The binder covers a mixed surface of helices, strands and loops on the ribonuclease P protein component from the Nitrospinae/Tectomicrobia group, where prolines and aliphatic side chains lie among charged ones. Structures and outcomes alike are computed, and none is measured. The binder is an antibody Fv, numbered sequentially along each chain.

Target: MRIRRGAEFALVLRKGRKRGNPLFTLHILRTEGAAVRLGVIASRGAGGAVQRNRAKRLLREAFRRLRPGLPPGLDMVAVAKRPLAEAGLSDVEGALRDALDRSGR

Starting design: VH: QVQLVQSGAEVKKPGASVKVSCKAFGYTFTDYLMHWVRQAPGQGLEWVGWIVIFIDLTKYAQKFQGRVTMTRDTSISTAYMELSRLRSDDTAVYYCARDDNDIVFDVMAVWGQGTMVTVSS VL: DIQMTQSPSSVSASVGDRVTIACRASQDIDLGLNWYQQRPGKAPQLLIYAADELHSGVPSRFSGSGSGTDFTLTINSLQPEDFATYYCQQIDDYPLTFGGGTKLEIK

At the start, CDR-H1 and CDR-H2 lie over target Pro22, Pro83 and Glu86. CDR-H3 reaches the target's strands and Lys81, while VL faces target Arg44 and Arg82.

## Trial 1: VH I103E

VH I103E is predicted to render the binder far less potent. Ile103 in CDR-H3 only grazes target Lys81, and the variant cannot be placed reliably, so contacts do not explain the loss.

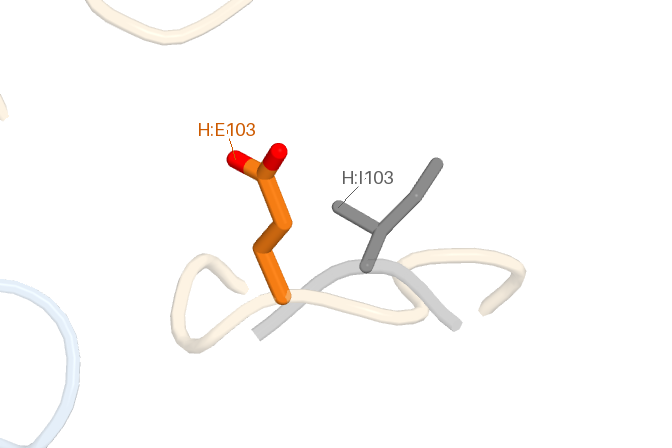
VH I103E has no target residue near enough to draw; close-ups show old side chains in gray, new ones in orange and target residues in blue. Each close-up shows one of several predicted models, with close polar atoms joined by dashes; the text goes by what most predictions agree on, which may be fewer bonds.

## Trial 2: VL Y94F

For VL Y94F, predicted affinity falls. Tyr94 in CDR-L3 rests against target Arg82 and Glu86, whereas phenylalanine keeps only Arg82. The hydroxyl probably suits the neighboring carboxylate.

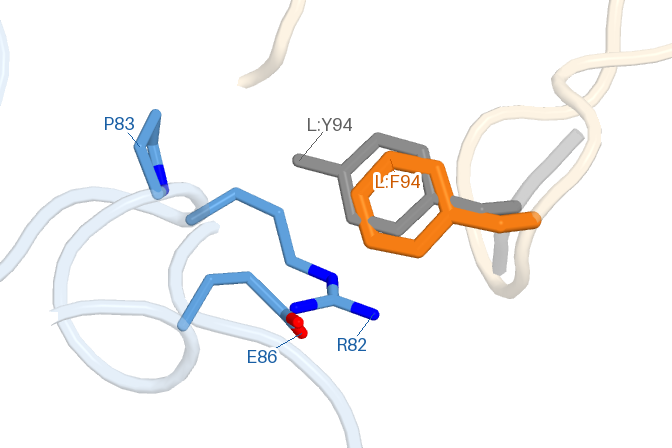
VL Y94F is shown with target Arg82, Pro83 and Glu86.

## Trial 3: VL D28N

The VL D28N variant is expected to engage the target about as strongly as the best design so far, and is not kept. A backbone hydrogen bond between this CDR-L1 residue and target Arg44 fades to a slight touch, suggesting that this bond alone matters little.

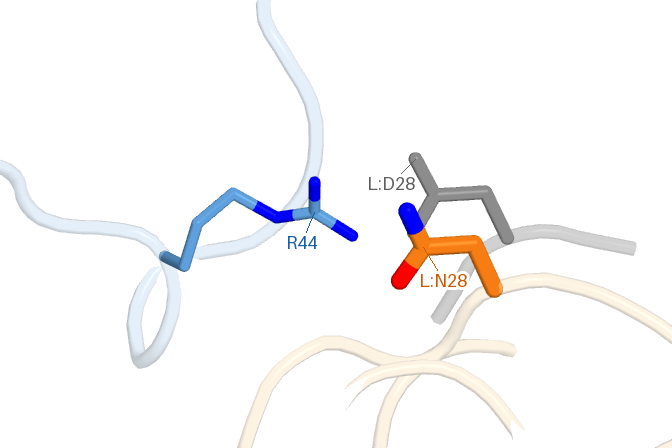
VL D28N is shown with target Arg44.

## Trial 4: VL L96F

VL L96F has a favorable computed effect on binding and is carried forward. Leu96 in CDR-L3 makes no lasting contact, but phenylalanine reaches target Arg82, plausibly because a flat ring suits arginine. Arg82 also trades its salt bridge with VL Asp93 for one with VH Asp106 and gains a backbone hydrogen bond with VL Ile91.

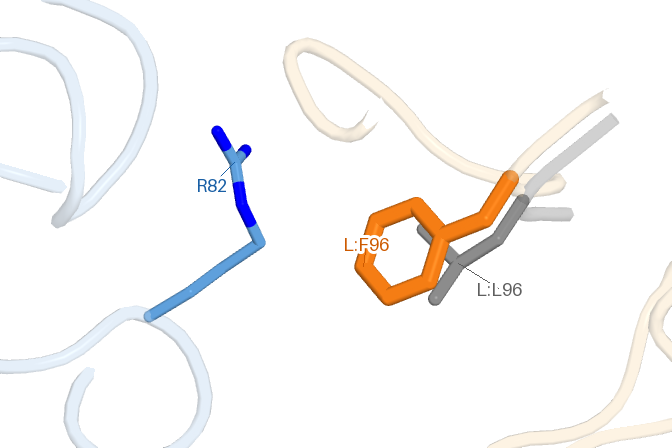
VL L96F is shown with target Arg82.

## Trial 5: VH L57G

VH L57G renders the modelled binder far less potent. Leu57 in CDR-H2 covers target Glu86 and Ala87. Glycine removes that side chain and may loosen the loop, though no dependable structure of the variant complex is available.

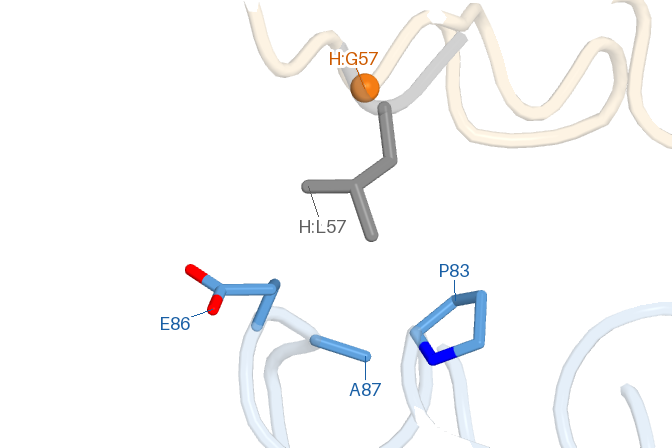
VH L57G is shown with target Pro83, Glu86 and Ala87.

## Trial 6: VH F105P

With VH F105P, computed affinity falls. Phe105 in CDR-H3 lies against target Gly45, while proline holds no contact. Glycine leaves backbone exposed, which a broad ring probably covers better.

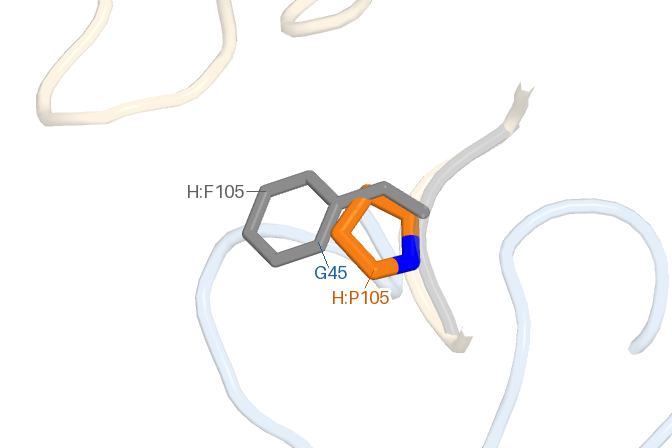
VH F105P is shown with target Gly45.

## Trial 7: VH W50M

The VH W50M variant is predicted to engage the target far less strongly than the best design so far. Trp50 in CDR-H2 spans target Pro83 and Glu86, but methionine only brushes Pro83. Despite new contacts elsewhere, VH Leu33 loses target Pro22 and Pro83, and VH Leu57 loses target Ala87. The indole appears to support its neighbors' packing.

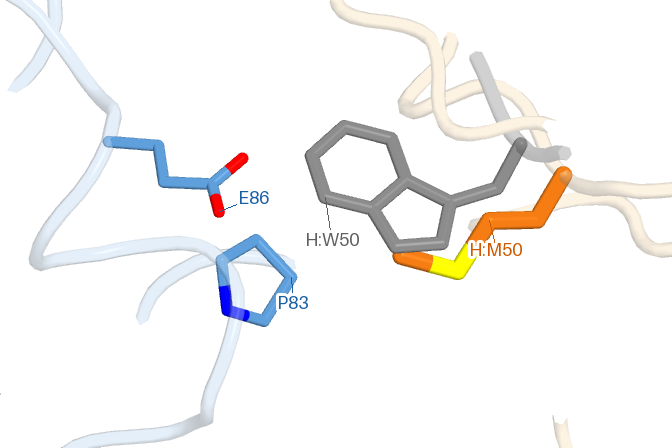
VH W50M is shown with target Pro83 and Glu86.

## Trial 8: VH L33V and D99E

Together, VH L33V and D99E have an unfavorable predicted effect on binding. In CDR-H1, the shorter valine keeps target Pro22 but misses Pro83. In CDR-H3, glutamate loses aspartate's salt bridge to target Lys81, and VH Asn101 shifts its backbone hydrogen bond from target Thr25 to Lys81. Either edit could be responsible.

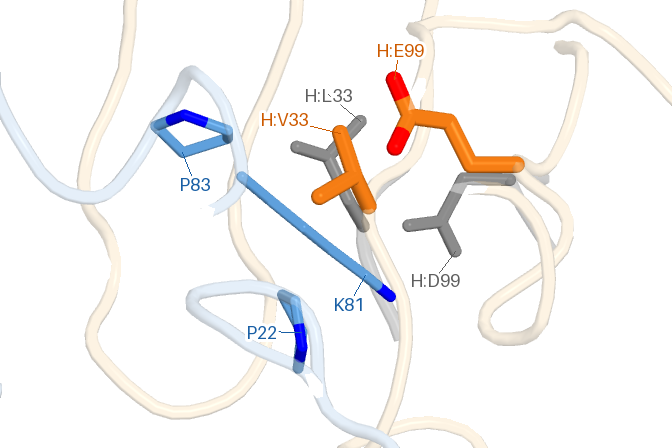
VH L33V and D99E are shown with target Pro22, Lys81 and Pro83.

## Trial 9: VH D31S and F105Y

VH D31S and F105Y are predicted to render the binder more potent, and both are carried forward. Asp31 in CDR-H1 forms a salt bridge with target Arg102 but sits near target Asp98; serine just skims target Asn21 and Pro22. VH Tyr105 preserves the packing on target Gly45. Relief of charge repulsion may outweigh the lost bridge, but neither edit is tested alone.

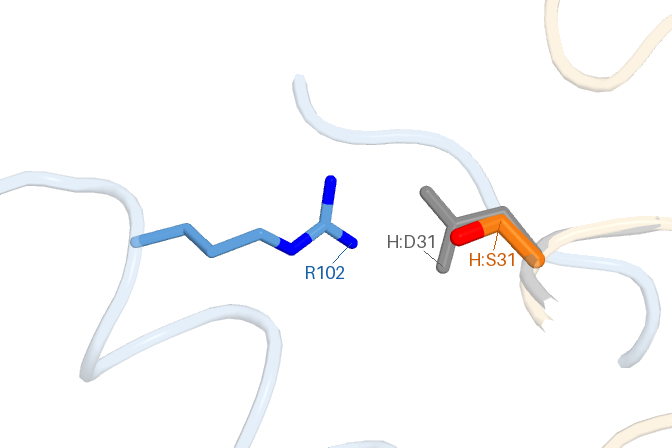
VH D31S is shown with target Arg102.

## Trial 10: VH W50F

For VH W50F, expected affinity falls sharply. Phenylalanine retains target Pro83 but loses Glu86. Taken with the methionine variant, this suggests that the position needs tryptophan's full breadth, beyond simply being hydrophobic or aromatic.

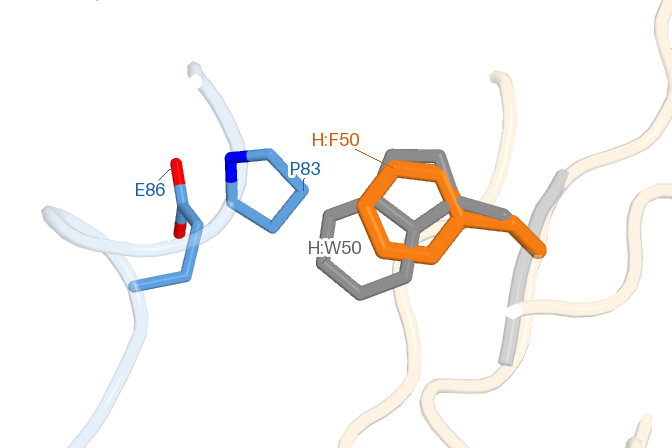
VH W50F is shown with target Pro83 and Glu86.

## Trial 11: VH V104Q and VL Y94E

With VH V104Q and VL Y94E, the modelled binder engages the target far less strongly. Glutamine in CDR-H3 keeps valine's contact with target Val79. Glutamate scarcely reaches target Arg82, where tyrosine packs, and may be repelled by target Glu86. Among other shifts, VH Leu33, Trp50 and Asp99 lose target Pro83, Glu86 and Lys81, respectively. The two edits' effects cannot be separated.

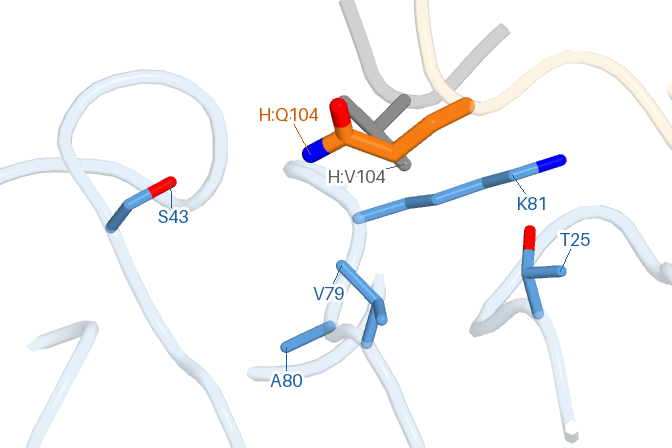
VH V104Q is shown with target residues including Thr25, Val79 and Lys81.

## Trial 12: VL I29L

The computed effect of VL I29L on binding is unfavorable. Ile29 in CDR-L1 lightly touches target Arg44, and leucine has no stable contact. Arg44 also loses its backbone hydrogen bond with VL Asp28 and its salt bridge with VL Asp92, so isoleucine may help position these residues. A new bridge from VH Asp102 to target Lys18 apparently fails to compensate.

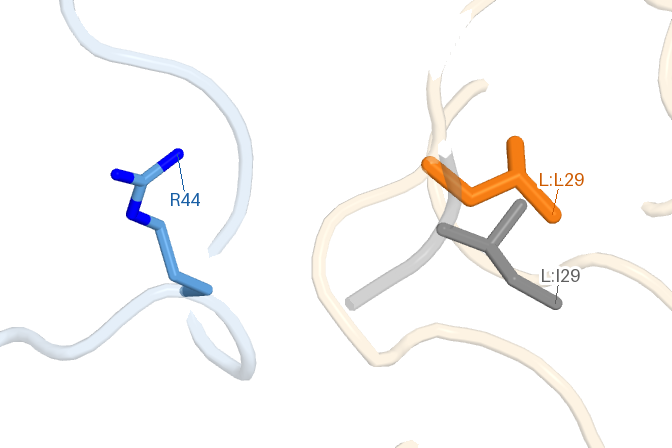
VL I29L is shown with target Arg44.

## Trial 13: VH F54Y

VH F54Y is predicted to leave potency about unchanged and is not kept. Phe54 in CDR-H2 sits against target Pro22, Leu23 and Ala95. Tyrosine holds none of these, and VH Asn101 loses its backbone hydrogen bond with target Thr25. The contacts do not explain the tolerance.

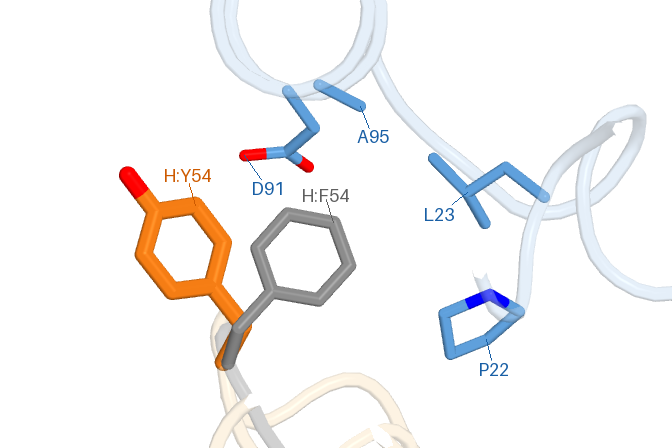
VH F54Y is shown with target Pro22, Leu23, Asp91 and Ala95.

## Trial 14: VH D106T

For VH D106T, predicted affinity rises, and the edit is carried forward. Asp106 in CDR-H3 packs against target Arg82 and forms a salt bridge with it, while threonine only grazes it. VL Phe96 also loses Arg82, and VH Asp99 loses its bridge to target Lys81, but VH Asn101 gains a backbone hydrogen bond with Lys81. The loop may settle more favorably, though contacts alone do not account for the gain.

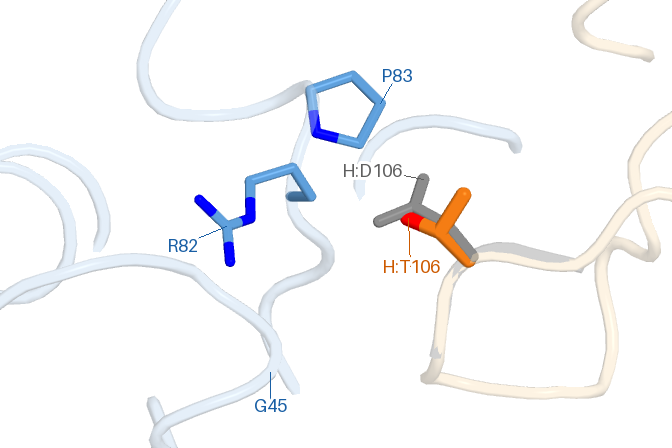
VH D106T is shown with target Gly45, Arg82 and Pro83.

## Trial 15: VL I91Y

The VL I91Y variant is expected to engage the target less strongly than the best design so far. Both residues at this CDR-L3 position make only marginal contact with target Arg82. However, VH Asp100 and Ile103 lose backbone hydrogen bonds with target Lys81, suggesting that the bulkier ring disturbs CDR-H3.

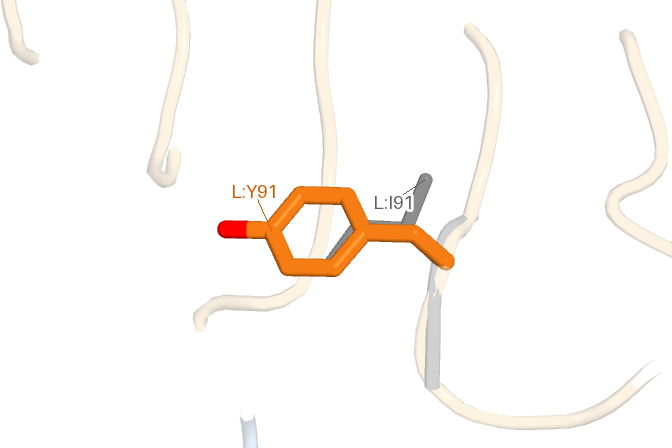
VL I91Y is shown with no target residue close enough to draw.

## Trial 16: VH W50M and F54Y

VH W50M with F54Y has a strongly unfavorable predicted effect on binding. Methionine loses target Glu86 and hardly reaches Pro83, while tyrosine gives up target Pro22 and Ala95. The earlier single edits point to W50M as the likely cause.

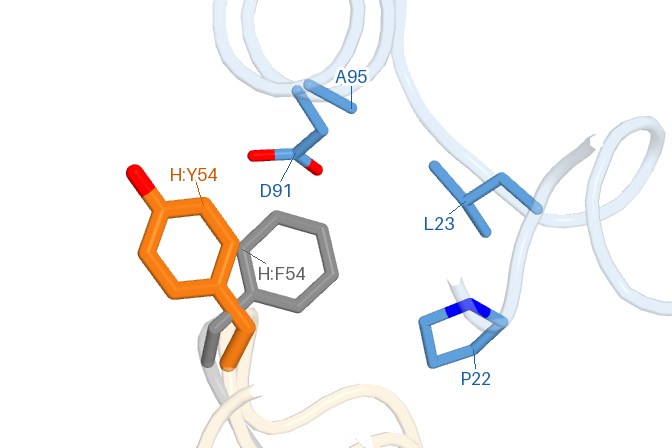
VH F54Y is shown with target Pro22, Leu23, Asp91 and Ala95.

## What the predictions favor

The best design overall carries VL L96F and VH D31S, F105Y and D106T. It is predicted to bind far better than the start, with a confidently modelled interface.

Final design: VH: QVQLVQSGAEVKKPGASVKVSCKAFGYTFTSYLMHWVRQAPGQGLEWVGWIVIFIDLTKYAQKFQGRVTMTRDTSISTAYMELSRLRSDDTAVYYCARDDNDIVYTVMAVWGQGTMVTVSS VL: DIQMTQSPSSVSASVGDRVTIACRASQDIDLGLNWYQQRPGKAPQLLIYAADELHSGVPSRFSGSGSGTDFTLTINSLQPEDFATYYCQQIDDYPFTFGGGTKLEIK

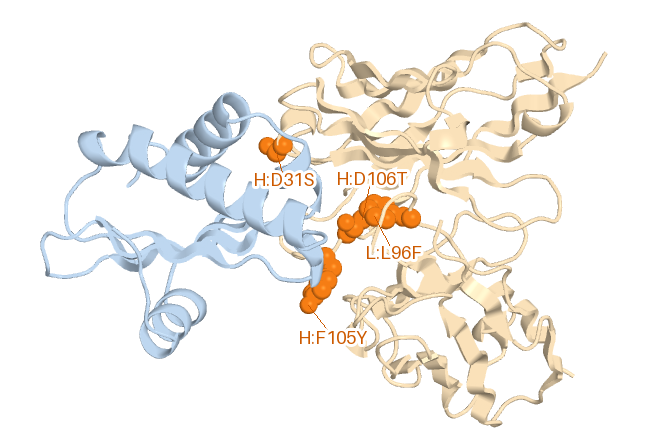
The final complex shows the target in pale blue, the binder in pale orange and side chains that differ from the start as orange spheres.

Over target Pro22, Pro83, Glu86 and Ala87, the predictions favor broad hydrophobic cover from VH Trp50 and Leu57, accompanied by VH Leu33. They favor an aromatic ring at VH 105 against target Gly45 and, near target Arg82, tyrosine at VL 94 and phenylalanine at VL 96. Target Lys81 is held by backbone hydrogen bonds with CDR-H3, and target Arg44 by VL aspartates.

Salt bridges are not automatically beneficial: the best design has small, neutral polar residues at VH 31 and 106, where aspartates form bridges in earlier variants. VL 28 tolerates asparagine, and VH 54 tolerates tyrosine. The predictions argue against shrinking VH 50 or 57, placing proline at VH 105, or treating VH Ile103, VL Ile29 and VL Ile91 as free to change because their side chains make little contact.